Fitting an antibody to the RNA polymerase alpha C-terminal domain

The surface our binder covers is made of short stretches of helix and an exposed loop, with a histidine in the loop and basic side chains off to one side. It belongs to a Bacillaceae protein containing the RNA polymerase alpha subunit C-terminal domain.

Here is the target: MTNHSDFQKILAKPAQRALAGANIETLEQLSKYSEAEIMELHGIGQNAFKKLQEALSDNGLSFALKK

And here is the starting antibody Fv: VH: QVQLQESGAGLVKPSETLSLTCGVAGGSISNYVWSWIRQPPGKGLEWIGEIKPSGSTLYNPSLKSRVTISVDTSKSQFSLKLSSVTAADTAVYYCARGRYGDEDYRILDYWGQGTLVTVSS VL: DIQMTQSPSILSASVGDRVTITCRASQSIENYLAWYQQKPGKAPTLVIYDATTLQSGVPSRFSGTESGTEFTLTISSLQPDDFATYYCQQSYDLVLTFGQGTKLEIK

Folding the sequences together gives this model.
Amino acid sequence: MTNHSDFQKILAKPAQRALAGANIETLEQLSKYSEAEIMELHGIGQNAFKKLQEALSDNGLSFALKK
Amino acid sequence: QVQLQESGAGLVKPSETLSLTCGVAGGSISNYVWSWIRQPPGKGLEWIGEIKPSGSTLYNPSLKSRVTISVDTSKSQFSLKLSSVTAADTAVYYCARGRYGDEDYRILDYWGQGTLVTVSS
Amino acid sequence: DIQMTQSPSILSASVGDRVTITCRASQSIENYLAWYQQKPGKAPTLVIYDATTLQSGVPSRFSGTESGTEFTLTISSLQPDDFATYYCQQSYDLVLTFGQGTKLEIK
């Protein structure tokens, strides 16, 4: 599952592991989660979050609304 | 600036539950990860686990079945419970702040002074 | 779990000496390594993070290196305040692990 991750060139390894543990491998999958849900993951800090936000925006996507 | 202080009983009987609280002063509990670490007398450091202010926990697999970490953000406190203790659980217990700032990884930048917990009958 | 092995276990040195402590990871951890200093009866304090970056307030005589899975902490001119036990810690994995420690003693 690791070689197909959209995050391999974007995130540091701890953040990649955090998303992999939640079964998030693509930006489309990521867009199904709210900001709060992603910030709950161990290994996701402000730097990783900023990079994810930028990657979503660059691809015409955004985080989901809070549930 | 940020100050952490462990509190709780220093003596626990075998098979009972060790319970500690860490008070956080001089800074926000939000935007950080809060960890427990222990050190048996004369030995090295063992990471027990961590909690985010949301309540999300991550535990050392070697202790996972016996560990509960919780947080009360309104009191700026987080806690440790370790069940079914034995003499092997005798250690100095530290609480610490895990920084997630610009680096996106966990370093333990502020530590409490530590509290010795002895497991003895 | 990623094992961190420190060497030596005990290092005897004199004030003014240059000393080097080594930490080896059981697998690649990139630069996700920190060094802590612990004085007797006290909590550890952060010295270096990202393998080579000094924590704010740490004297410039401390430095860190990385080469593959080997990491070093060097003190260029040992001061009395530096006699302590040193621990490395990896943060590559979500589960944090420490080396077993290196005690730096006065000779």

HC and LC mark the binder's heavy and light chains, and residues without either prefix are the target's. Numbering runs sequentially along each chain. Every structure here is computed, and every effect on binding is a judgment from that modelled interface rather than a measurement.

At the start, HC E50, HC S56 and HC L58 surround H42, while HC K52 hydrogen-bonds to the backbone of M39, L41 and I44. HC Y100 lies along G43 to G45, and HC D104 bonds to the backbone from G45 to A48. LC Y32 rests on A12 and P14, and LC Y92 on K13. Each candidate is made from the best design so far, which we call the incumbent.

We begin with HC L58Y + HC D104H + LC L94F. Its predicted bond with the target is far weaker than the incumbent's. No reliable pose emerges, so we cannot see new contacts. Losing the aspartate's backbone hydrogen bonds is a plausible cost, but either new aromatic ring near H42 could also contribute.

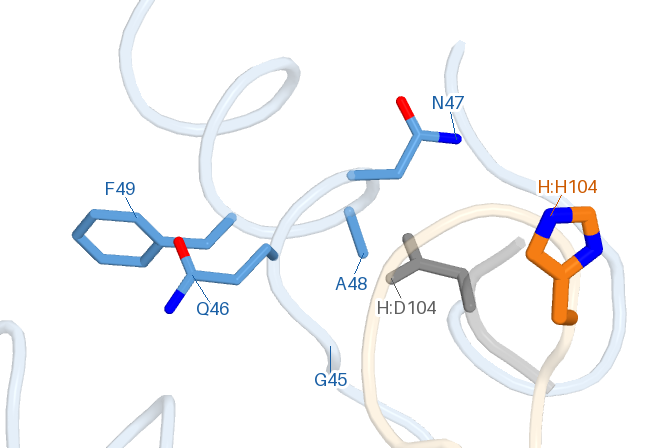
HC D104H is laid onto the earlier pose beside G45 to F49, with the old side chain gray, the new one orange and the target blue. In every panel, a dashed line is a polar contact in that particular model; the discussion ignores those that don't recur across predictions.

Next to the incumbent, HC K52I + HC G101T + HC D104Q is predicted to bind worse. Its placement is uncertain. HC G101 had no steady contact, but the lysine and aspartate both held target backbone. Isoleucine cannot make the lysine's bonds and glutamine lacks the aspartate's charge, so either loss might matter.

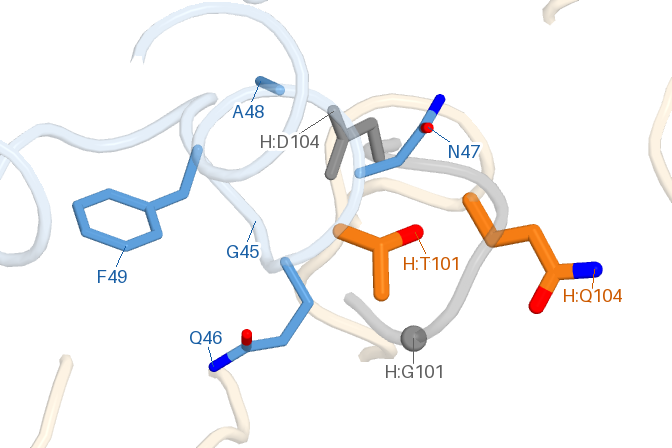
HC D104Q and HC G101T are laid onto the earlier pose near G45 to F49.

For LC L94K, affinity is estimated to be lower than the incumbent's. The leucine only grazed P14, A18, H42 and G43, and the lysine variant has no dependable pose. Perhaps a positive charge is unwelcome so near a basic helix.

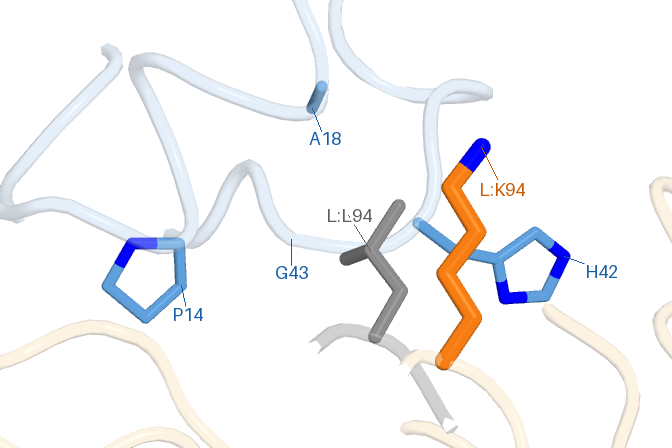
LC L94K is shown with P14, A18, H42 and G43.

Against the incumbent, LC Y92E likely wins on binding. In the third light-chain loop, glutamate keeps the tyrosine's packing on K13 and adds a salt bridge and a backbone hydrogen bond to R17. That pairing appears to outweigh HC D104 losing hold of G45. We carry this edit forward.

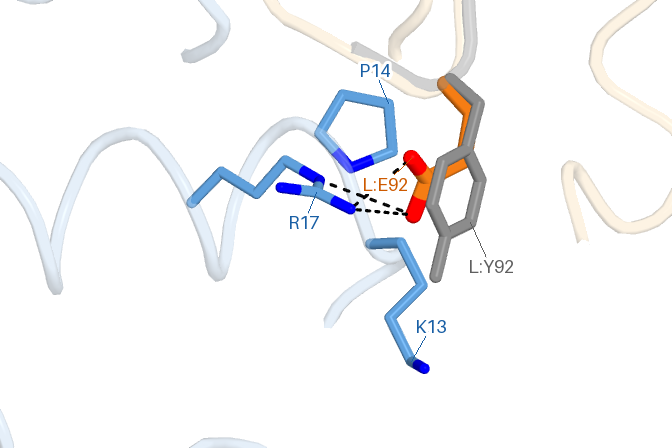
LC Y92E is shown with K13, P14 and R17.

HC E50S + HC S56R + HC D104Y should bind far less tightly than the incumbent. The first two positions hydrogen-bonded to H42, and the aspartate held the A48 backbone. Without a trustworthy pose, we can only suspect that shortening one side chain and enlarging two spoils a close polar fit.

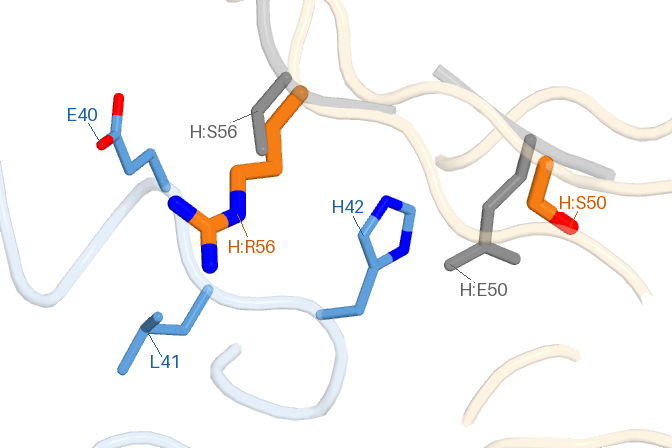
HC S56R and HC E50S appear beside E40, L41 and H42.

With LC E92Q, the modelled bond is weaker than the incumbent's. Glutamine keeps the K13 packing and the backbone bond to R17, but the salt bridge becomes an ordinary hydrogen bond. The two side chains are nearly the same shape, which suggests that the charge itself is useful.

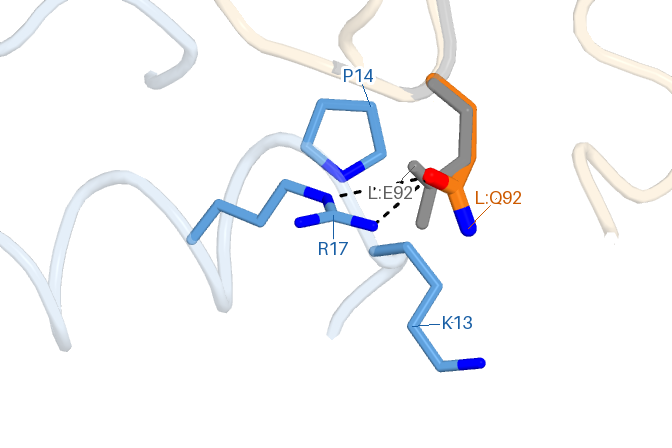
LC E92Q appears beside K13, P14 and R17.

Next to the incumbent, HC R106S is expected to bind about equally well. The arginine only brushed G43, and serine has no steady contact, so little seems at stake. Some extra light-chain packing brings no clear benefit, and the incumbent stays.

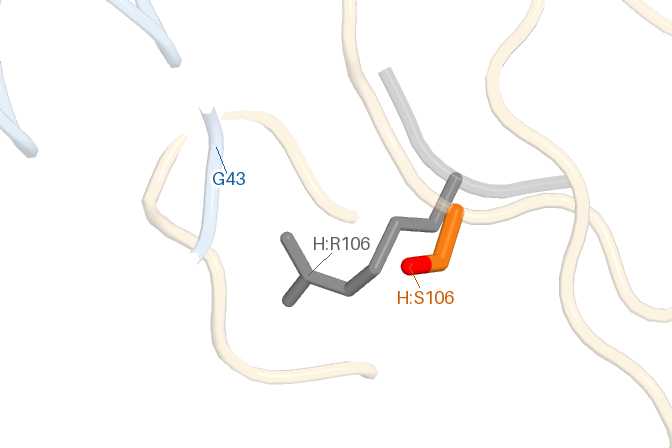
HC R106S is shown near G43.

The estimated affinity of LC L94M is lower than the incumbent's. Leucine now rests on R17, whereas methionine lies against H42, and K13 trades its contact with LC E92 for one with LC E30. Leucine may simply seat this loop better against the helix.

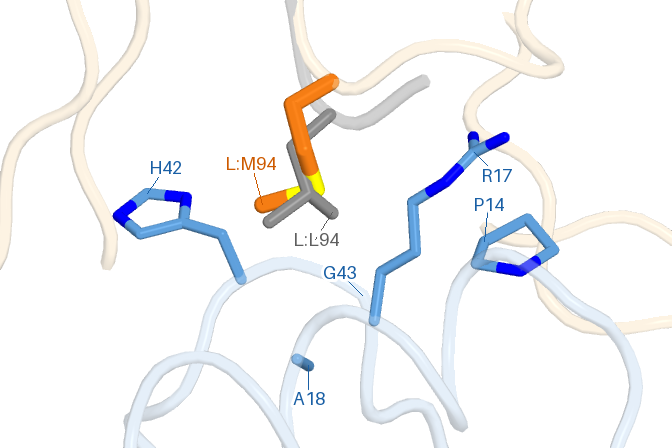
LC L94M is shown among P14, R17, A18, H42 and G43.

HC Y105E likely beats the incumbent on binding. The tyrosine, in the third heavy-chain loop, scarcely reached P14, and glutamate has no steady partner. Elsewhere, though, LC D93 gains a salt bridge to R17. The benefit may be indirect, or come from added negative charge facing a basic surface. This candidate becomes the incumbent.

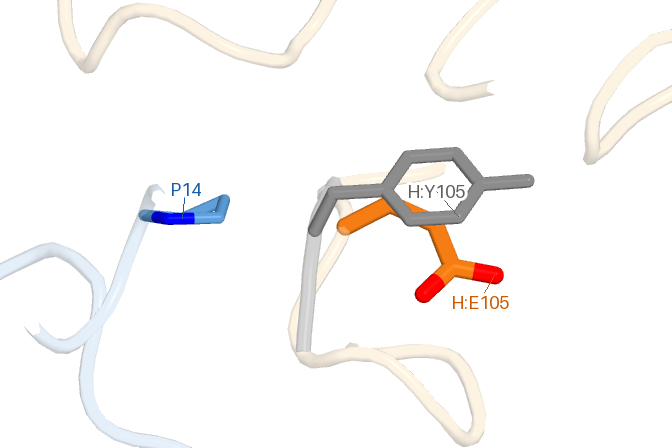
HC Y105E is shown near P14.

HC V33L + LC Y32F + LC E92Y should hold the target far less tightly than the incumbent. The leucine grazes H42 and the phenylalanine preserves packing on P14. The new tyrosine lies against K13 and R17 but cannot form the salt bridge. That is one likely cost, although heavy-chain hydrogen bonds to I44 and H42 disappear too.

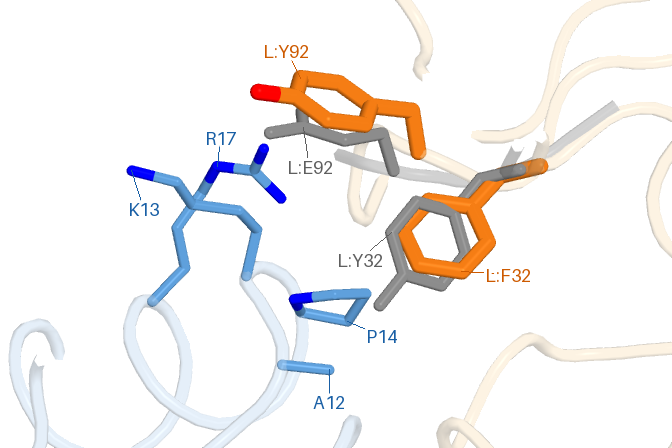
LC E92Y and LC Y32F appear with A12, K13, P14 and R17.

In HC Y100F + HC D104T + LC E92R, the computed bond is far weaker than the incumbent's. Phenylalanine lacks a hydroxyl and loses the bond to G43, threonine gives up N47 and A48, and arginine puts a positive charge beside R17. New salt bridges, from HC E103 to K51 and LC E30 to K13, apparently cannot compensate.

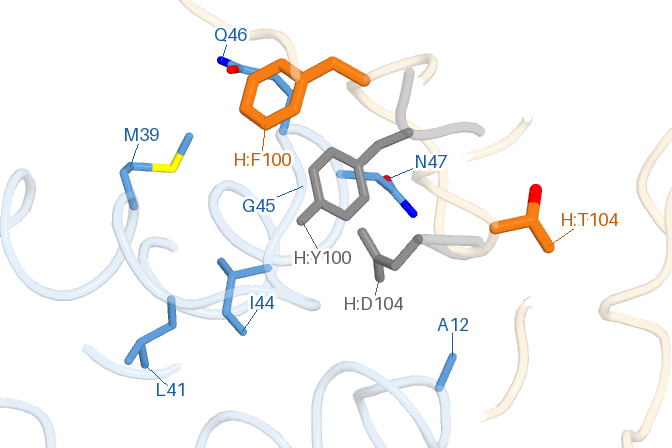
HC Y100F and HC D104T appear with target residues including I44 to N47.

Compared with the incumbent, HC I51V + HC Y100G + LC D93Y is predicted to bind far worse. It finds no convincing pose. The isoleucine hardly met H42, so suspicion falls more on removing the ring that covered G43 to G45 and an acid that paired with R17.

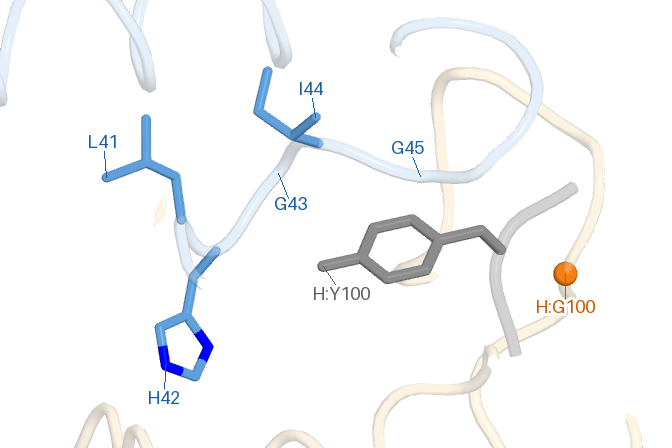
HC Y100G is shown against L41 to G45.

For HC E50N + HC K52F + LC D93E, estimated affinity is far below the incumbent's. The geometry is unresolved. Phenylalanine cannot replace the lysine's bonds to target backbone, asparagine may fall short of H42, and glutamate keeps the charge facing R17 but changes its reach. We cannot separate these effects.

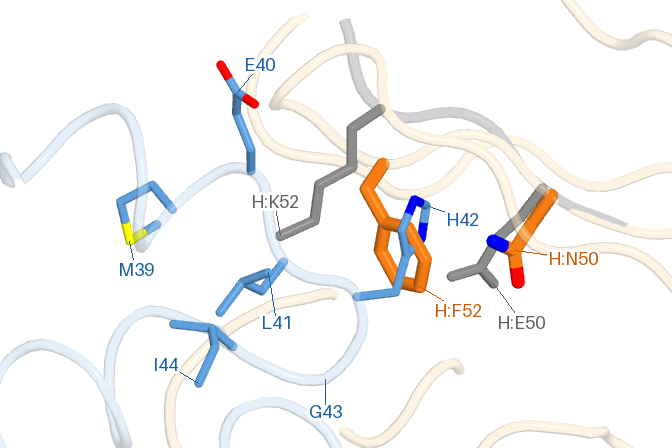
HC K52F and HC E50N are laid onto the earlier pose beside M39 to I44.

Against the incumbent, LC E92Y + LC D93K + LC L94N likely loses on binding by a wide margin. We have no reliable structure, but both acids that paired with R17 are gone, one replaced by a positive charge, and so is the leucine that rested on P14 and R17.

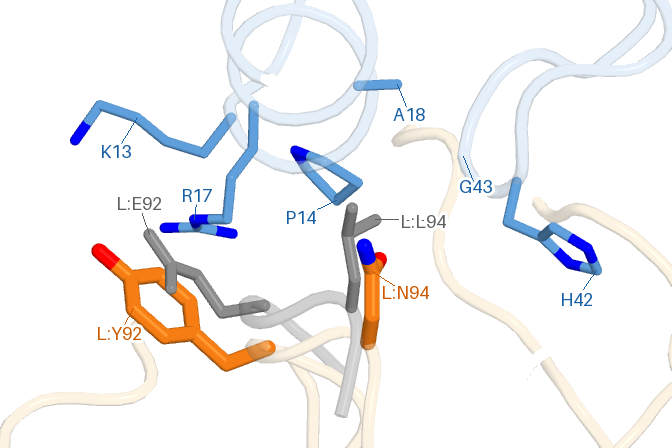
LC E92Y and LC L94N appear with K13, P14, R17, A18, H42 and G43.

HC D102S should bind about as well as the incumbent. This position hydrogen-bonds to N47 through its own backbone, and serine does the same, which probably explains the tie. The incumbent stays.

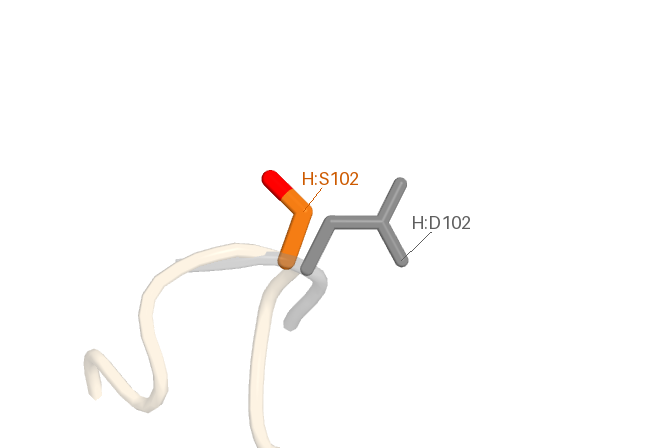
HC D102S is shown with no target residue close enough to draw.

With HC V33L, the predicted bond is weaker than the incumbent's. Valine, in the first heavy-chain loop, had no steady contact, and leucine just reaches H42. LC E30 gains a salt bridge to K13, but HC K52 loses its bond to I44 and HC T57 its backbone bond to H42. The extra bulk may disturb the fit around the target's loop.

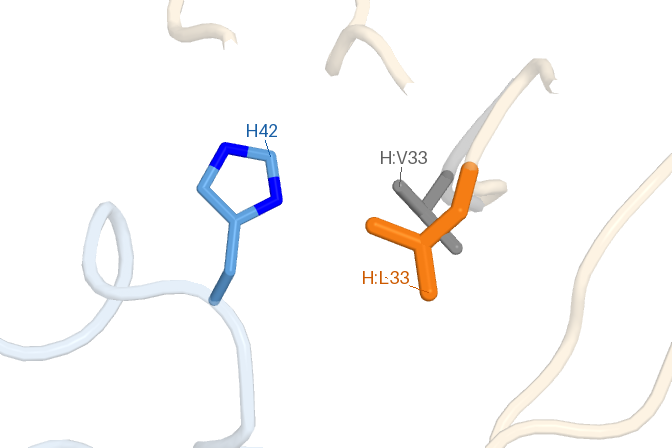
HC V33L is shown beside H42.

Next to the incumbent, HC V33L + HC D102S + LC L96F is predicted to bind better. Leucine again grazes H42, serine now only brushes N47, and LC 96 has no steady contact before or after. HC K52 again loses I44, but HC D104 gains packing on A15 and a bond to the G45 backbone, and LC D93 settles against R17. Since the first two edits lose and tie on their own, the phenylalanine seems to matter, alone or in combination. Its own contacts do not explain how. We keep all three edits.

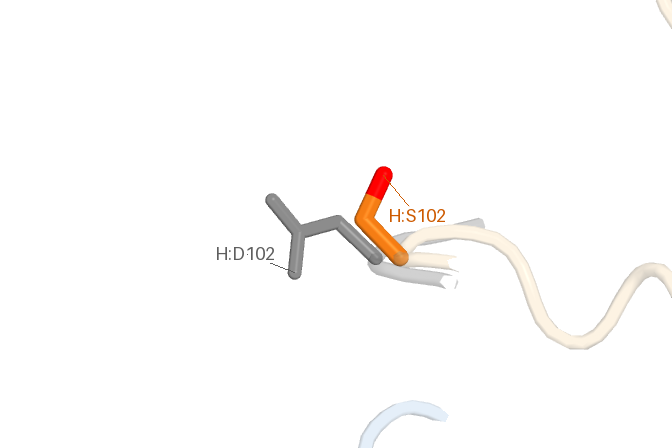
HC D102S is shown in this candidate, with no target residue within drawing range.

That candidate is the best overall, and is predicted to bind far better than the start. It carries HC V33L + HC D102S + HC Y105E + LC Y92E + LC L96F.

Here is its sequence: VH: QVQLQESGAGLVKPSETLSLTCGVAGGSISNYLWSWIRQPPGKGLEWIGEIKPSGSTLYNPSLKSRVTISVDTSKSQFSLKLSSVTAADTAVYYCARGRYGSEDERILDYWGQGTLVTVSS VL: DIQMTQSPSILSASVGDRVTITCRASQSIENYLAWYQQKPGKAPTLVIYDATTLQSGVPSRFSGTESGTEFTLTISSLQPDDFATYYCQQSEDLVFTFGQGTKLEIK

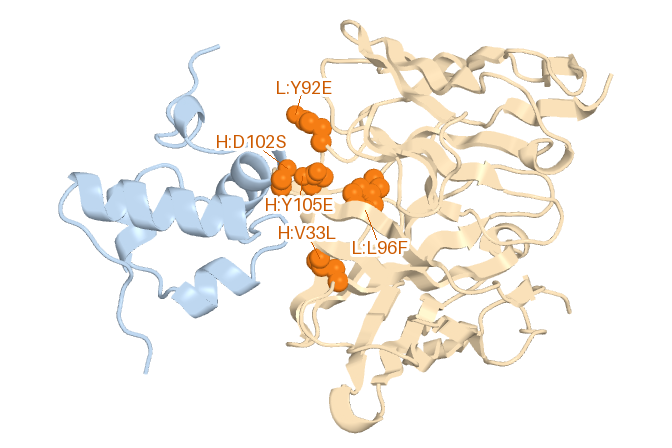
The whole final complex has the target in pale blue, the binder in pale orange and the changed side chains as orange spheres.

So what does this target want? The predictions favor acids facing R17, with glutamate at LC 92 the best-supported choice and aspartate at LC 93 beside it. At LC 94 they prefer leucine to lysine or methionine. Around the H42 loop, they favor keeping the hydrogen bonds of HC E50, HC K52 and HC S56, the packing of HC L58, and the ring and hydroxyl of HC Y100. The small acid HC D104 suits the start of the helix at N47 and A48, where backbone amides typically welcome a negative charge. These heavy-chain positions are only ever edited in groups, so their individual importance remains an inference.

The predictions argue against positive charge near R17, and against trading the polar anchors for bulky or greasy side chains. The room for change appears to lie at the margins, where HC 102 and HC 106 tolerate serine and HC 105 favors glutamate over tyrosine, even without a steady contact of its own.